Our target was a GIY-YIG domain-containing protein from Cyanobacteriota, possibly a single domain of it: MINNIEQIVLSNLPYISYLNDNGDINDKLTGKIGLYAIFNYYKKLEYIGYSRNLLLSLKQHLIRQPDKCYWLKYHVIERPSRSILEEIKQKWLEENGSTPSGNGEDEGLWTQPIDTKTTMNDDDKQQYNSLDELGKIKLLKKVARRYEEIIKNQLDERGVKFEVRFNPKLKEDGLLDLKI

We began with this 94-residue minibinder: MSAEEIARKLARRNGGTENYEDDLDWFLKFSLQFYRPDTDEDYREQAKWFFPDVFGLDPDEELTEEDIEDFKEIVKKSPRYREIRRRYRRYFEQ

The two are predicted to dock like this:
Amino acid sequence: MINNIEQIVLSNLPYISYLNDNGDINDKLTGKIGLYAIFNYYKKLEYIGYSRNLLLSLKQHLIRQPDKCYWLKYHVIERPSRSILEEIKQKWLEENGSTPSGNGEDEGLWTQPIDTKTTMNDDDKQQYNSLDELGKIKLLKKVARRYEEIIKNQLDERGVKFEVRFNPKLKEDGLLDLKI
Amino acid sequence: MSAEEIARKLARRNGGTENYEDDLDWFLKFSLQFYRPDTDEDYREQAKWFFPDVFGLDPDEELTEEDIEDFKEIVKKSPRYREIRRRYRRYFEQ
């Protein structure tokens, strides 16, 4: 136990490309429990997390932060344990020496549905304030669909080949997240 | 039965209930990313992960149907569960 955790240091893990040559995320991670560290194109650490399904979490992070998910380091554990996951995450944070922005001020951008209301321009905001409840829902769906196209174009440019579908109900609240 | 009484009923070791509320909060955060815990299959899957760390389930011990029903009840009695269901209702819509 102790020796395994002490050997699980971030610097000893290999950088793995976030997308494989087929434009997919490695499907060996389907249903796997473990930790991951996400690096941008220049191998700067952006986020450390853990999940009960690594593949699904990595897809969620990609759609939320498509310009920051270039390299991956990960460690699989056989069964879930809060204490093991938290201990390794803390060791990786300490090893890095500073808290990545995704684990600090930007944590919500990695862990929550995309809030497209933050992309509203002044015209959008004026329309919103003058609309009734039904009109507000329609405007939020329009704003969400507009931002969805930006994300899909970014994913295309990255070479993503797996199907990306957003939850249509969340768009009524101006939110984007993967349909699972 | 209160959530504390259910937790005591489920515990396999003394002191296994000391942090169950905090562990339940962590568990809800950990779990809600991907699925709706209202299905029987979801609760069975989640209990496999929750009981060993929180209630001291031994590796060779199997969960009973009563354990699963009690687990469902303690989850649904959680104020945080109710808040999450209300706040993210569209996430859980069929």

Let's look at the site. On the target, Y50, L85 and their neighbours offered a surface for packing, flanked by positively charged R52 and R82. The binder laid W26 and F30 on that surface, with W49 alongside. Its D22 and D23 paired with target R82, and its E45 with target R52. From a binder loop, Q33 and F34 reached the target helix carrying L56, S57 and Q60, while binder R90 met the target's acidic E172 and D173.

Every structure and binding outcome here was a computer prediction, not a measurement. Each mutant was made from, and compared with, the best design up to that point, which I'll call the parent.

With F34M, the predicted interaction was undermined. The phenylalanine, in that binder loop, had rested against target R52, L56, S57 and Q60, and methionine kept only S57 and Q60. Binder D22 also traded its salt bridge to target R82 for a backbone hydrogen bond. A thin, flexible chain probably covered this patch less well than a flat ring.

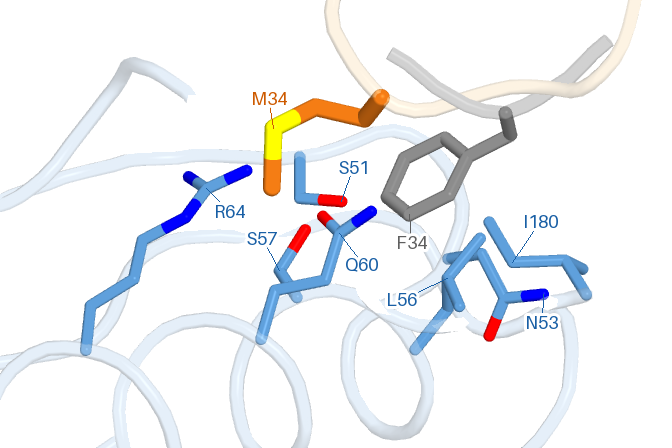
F34M near target L56, S57 and Q60, with the old side chain in gray, the new in orange and target residues in blue. Throughout, dashed lines are the polar contacts of just the one model drawn; the text follows the consensus of the predictions, so the two can differ.

There was reason to expect that Q46I made binding stronger. In the binder's third helix, the glutamine had only grazed target R52, and isoleucine made no lasting contact. Binder Q33 did gain a hydrogen bond to target S51, so the benefit may have been indirect. This mutant became the parent.

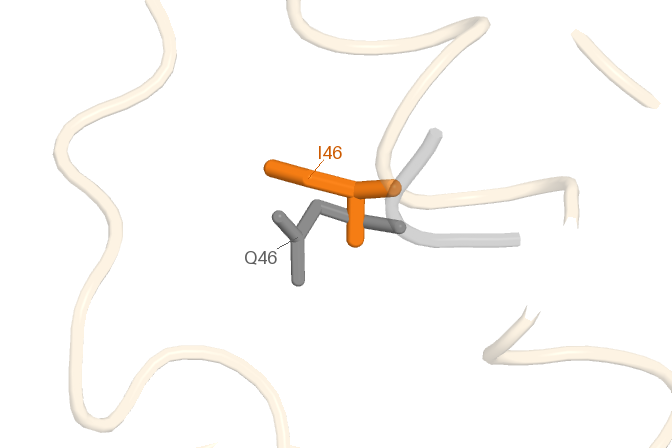
Q46I, with the old binder laid onto the new pose and no target residue close enough to draw.

For D22T/F34H, modelled engagement of the target waned. In the binder's second helix, threonine lacked the charge to keep the salt bridge with target R82. Histidine at 34 hydrogen-bonded to target S57 but gave up the packing on Q60 and I180. Either loss could have been responsible.

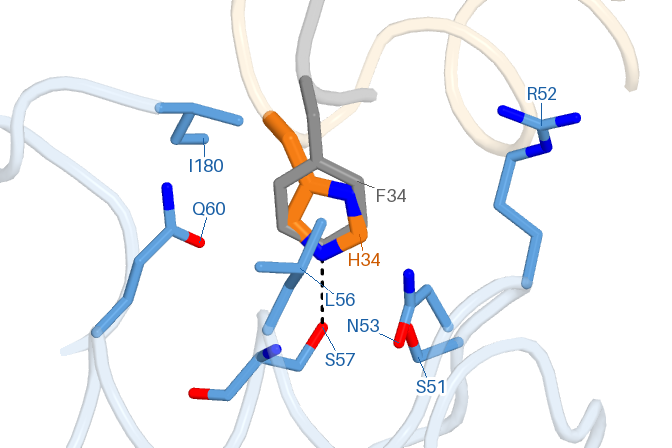
F34H beside target N53, L56 and S57.

Next to the parent, F34Y/Y88L was predicted to bind worse. Tyrosine at 34 added a hydrogen bond to target S57 but left Q60, and binder Q33 lost its hold on target S51 and the R52 backbone. In the fifth helix, leucine at 88 lost the old tyrosine's contact with target P113. Again, a new bond to S57 was not enough.

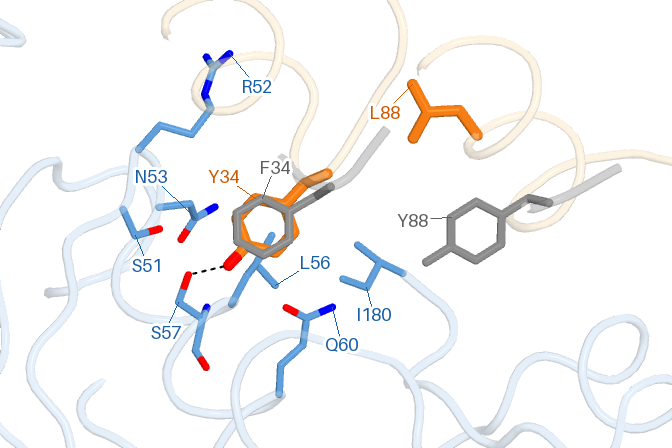
F34Y/Y88L, seen near target L56, S57 and Q60.

For F30H/R90H, the affinity forecast went sharply down. Binder F30 had nestled among target Y50, S51, R52, P80 and L85, and R90 had formed a salt bridge with target D173. No reliable pose emerged, so I can only infer that histidine was too polar for the first site, too short and weakly charged for the second, or both.

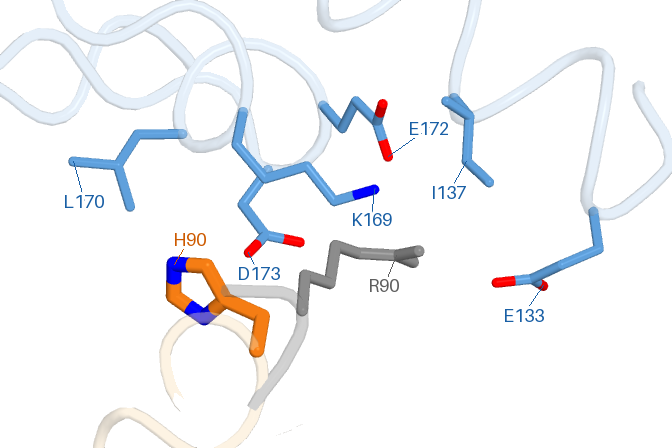
R90H near target E172 and D173, with the mutant laid onto the parent's pose.

With N14L/N19E, the computed interaction was reinforced. Neither position, in the binder's first helix and the following loop, held the target before or after. Elsewhere, binder Y91 gained a hydrogen bond to target D173, while Q33 stopped packing against target S51. The contacts did not show how either mutation helped, but both were carried forward.

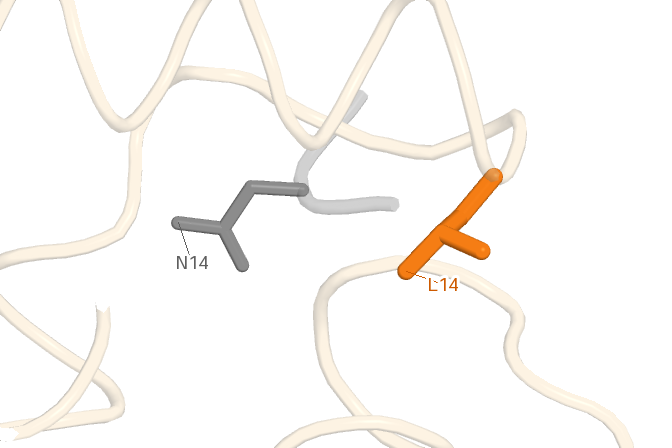
N14L, with the old binder laid onto the new pose and no target residue within drawing range.

We had reason to expect that D23N/Y91E weakened binding. Neutral asparagine at 23 lost the salt bridge to target R82, and D22 lost its own. Glutamate at 91 gave up the tyrosine's contacts with target L170 and D173, perhaps repelled by that aspartate. The binder shifted, and its new contacts with target S81 and R52 apparently did not compensate.

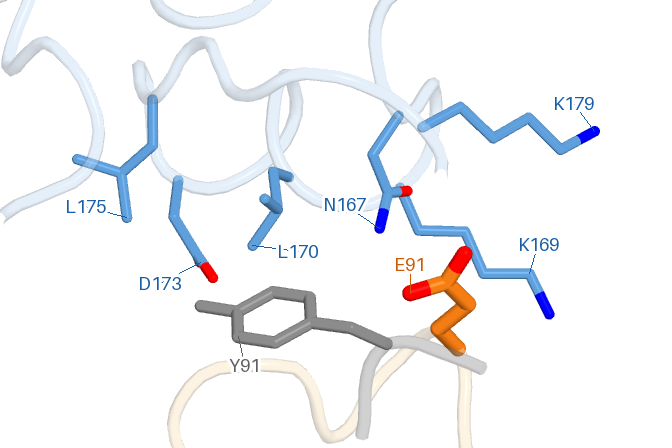
Y91E among target K169, L170 and D173.

For W26K/R90F, predicted engagement fell away steeply. The binder's tryptophan had hydrogen-bonded to target Y50 and lain against Y50, R82 and L85. Lysine would bring a positive charge near R82, while phenylalanine at 90 could not pair with target D173. The complex could not be modelled with confidence, so those explanations stayed tentative.

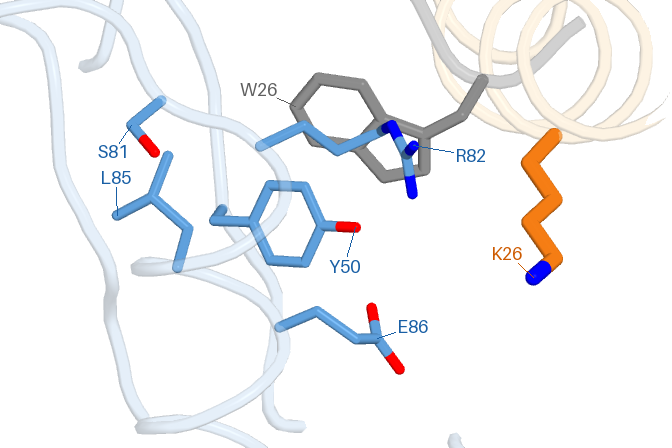
W26K beside target Y50, R82 and L85.

Compared with the parent, D22Q/E45I was expected to bind far worse. Glutamine at 22 merely brushed target R82, where aspartate had formed a salt bridge. Binder E45 had been only marginally in touch with target R52, and isoleucine held nothing. The pose moved, and binder Y91 lost its hydrogen bond to target D173. Removing negative charge near these arginines plausibly hurt.

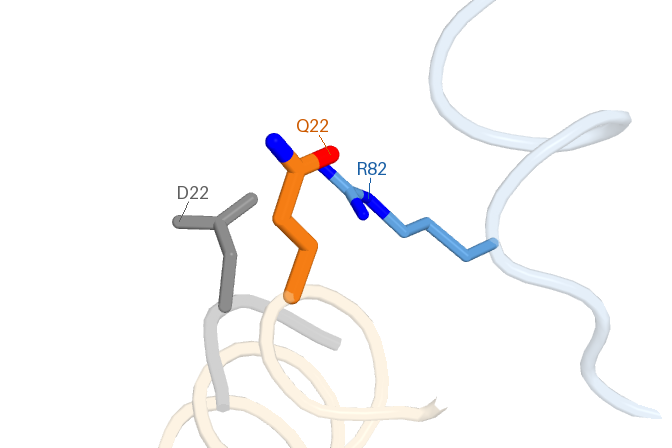
D22Q next to target R82.

F34A/R36E sent predicted affinity far down. Of the ring's target partners, N53, L56, Q60 and I180, little alanine kept only L56. Glutamate at loop position 36 removed a positive charge close to target R52, which sounds helpful, but it found no steady partner. The binder shifted, and again the bond from its Y91 to target D173 went.

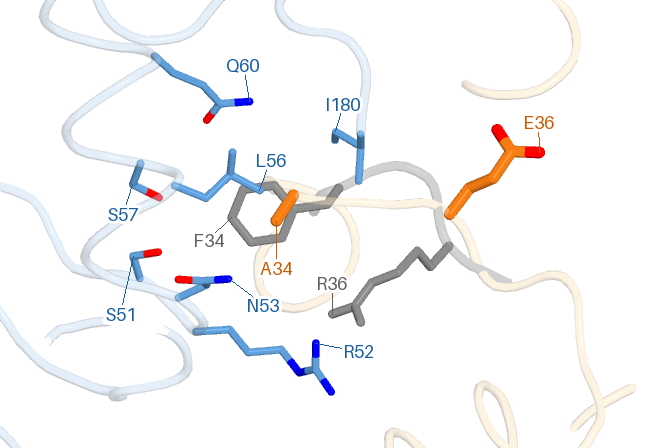
F34A/R36E near target R52, L56, Q60 and I180.

With G16P, the modelled interaction was badly undermined. This binder loop position had no steady contact as either residue. Yet binder F34 slipped off target N53 and Y91 lost its bond to target D173, although D53 gained one to target S81. Glycine allows backbone angles that proline forbids, so the loop may have been strained.

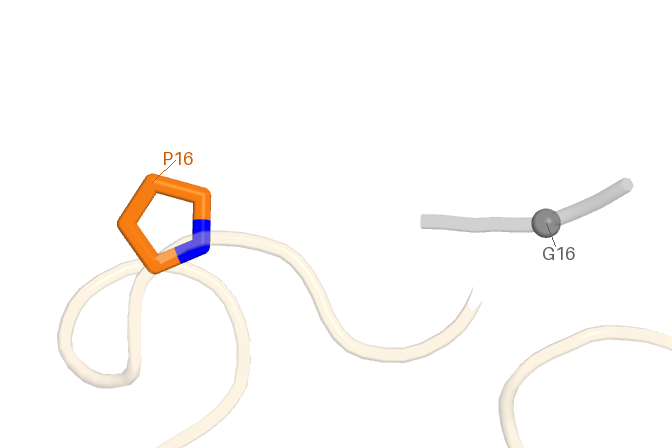
G16P, with the old binder laid onto the new pose and no target residue near enough to show.

There was cause to expect that F34T/R36E made binding much weaker. Threonine only skimmed target Q60 and D177, and glutamate hardly reached target N167. As the pose changed, binder R87 gained a hydrogen bond to target Q112, but Y91 left target L170. Losing the ring was a likely factor, though R36E was never tried alone.

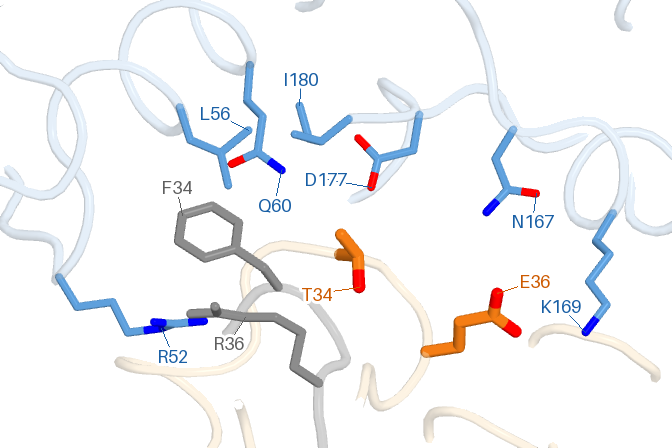
F34T/R36E near target R52, Q60, N167 and D177.

For S31A/Q33E, computed engagement dropped heavily. Binder S31 had made only glancing contact with target R52, whereas Q33 had hydrogen-bonded to target S51 and S57. Glutamate has glutamine's shape but cannot donate a hydrogen bond, which may have mattered. Without a trustworthy pose, that remained a guess.

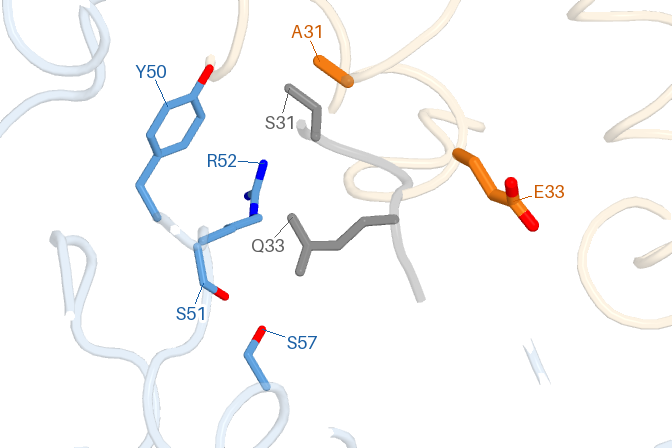
S31A/Q33E near target S51, R52 and S57, with the mutant laid onto the parent's pose.

Set against the parent, L32F/R90K was predicted to bind better. Lysine at 90 preserved the positive charge and the salt bridge to target D173. Position 32, in the second helix, had no steady contact either way, but nearby F34 regained its packing on target S57. I could not credit either mutation separately, and both passed into the new parent.

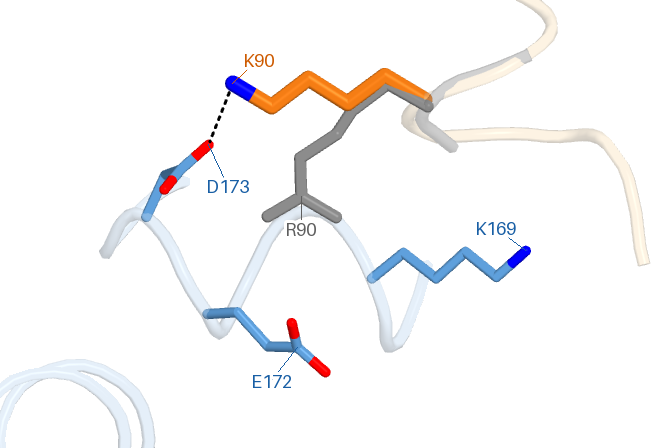
R90K beside target K169, E172 and D173.

For W26Y/Y91L, the affinity prediction was sharply down. Tyrosine at 26 offered a smaller ring to target Y50, R82 and L85. Binder Y91 had lain along target K169, L170 and D173, and leucine lacked its hydroxyl for bonding to D173. No dependable pose came out, but the results suggested that simply staying aromatic at 26 and hydrophobic at 91 was not sufficient.

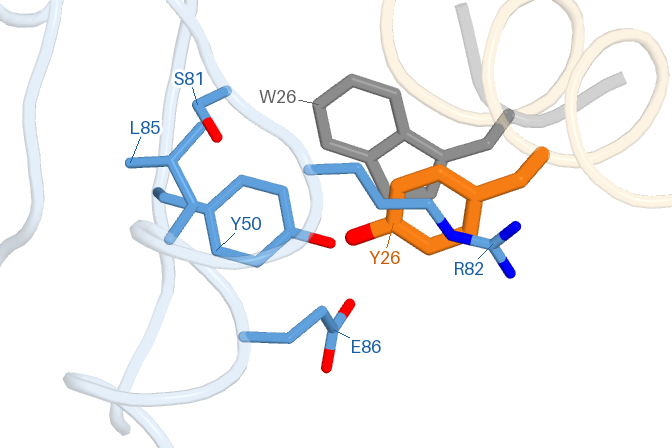
W26Y near target Y50, R82 and L85, with the mutant laid onto the parent's pose.

With D23L/Q33R, the predicted interaction was severely undermined. Leucine at 23 could not form a salt bridge with target R82. Arginine would put a longer, positive chain where binder Q33 had bonded to target S51, S57 and the backbone of R52, itself an arginine. These too were inferences, as the binder could not be placed with any certainty.

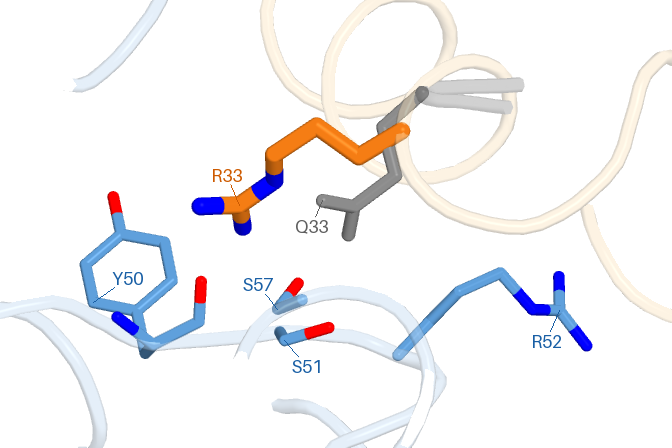
Q33R near target S51, R52 and S57, with the mutant laid onto the parent's pose.

The best design overall carried N14L/N19E/L32F/Q46I/R90K, and was predicted to bind far better than the start, with a confidently modelled interface: MSAEEIARKLARRLGGTEEYEDDLDWFLKFSFQFYRPDTDEDYREIAKWFFPDVFGLDPDEELTEEDIEDFKEIVKKSPRYREIRRRYRKYFEQ

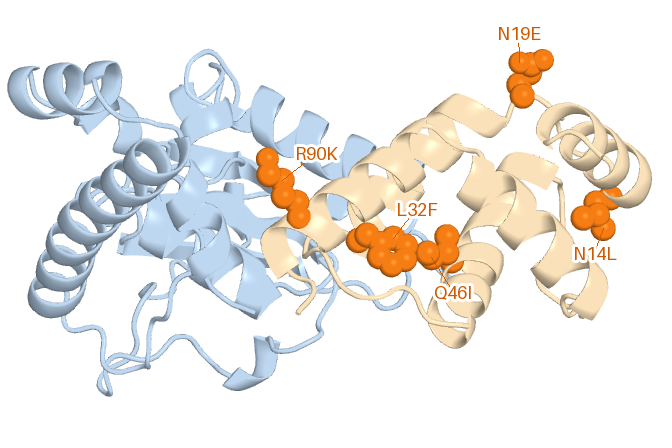
The whole final complex, with the target in pale blue, the binder in pale orange and side chains that differ from the start as orange spheres.

So what did this target want? The predictions favored large aromatics, binder W26 and F30, over target Y50 and L85, with W49 against target I33 and P80. They favored phenylalanine at 34 against target L56, Q60 and I180, and neutral glutamine at 33 bonding to target S51 and S57. Around these, they favored acids at binder 22, 23 and 45, near target R82 and R52, and a positive residue at 90 with tyrosine at 91 facing target D173.

They argued against proline at 16, smaller or more polar residues at 34, a charge at 33, and removing those acids. Most mutations came in pairs, so only F34M, G16P and Q46I were judged on their own. And notice that every predicted gain left the main contacts in place and included a change at a position with no steady hold on the target.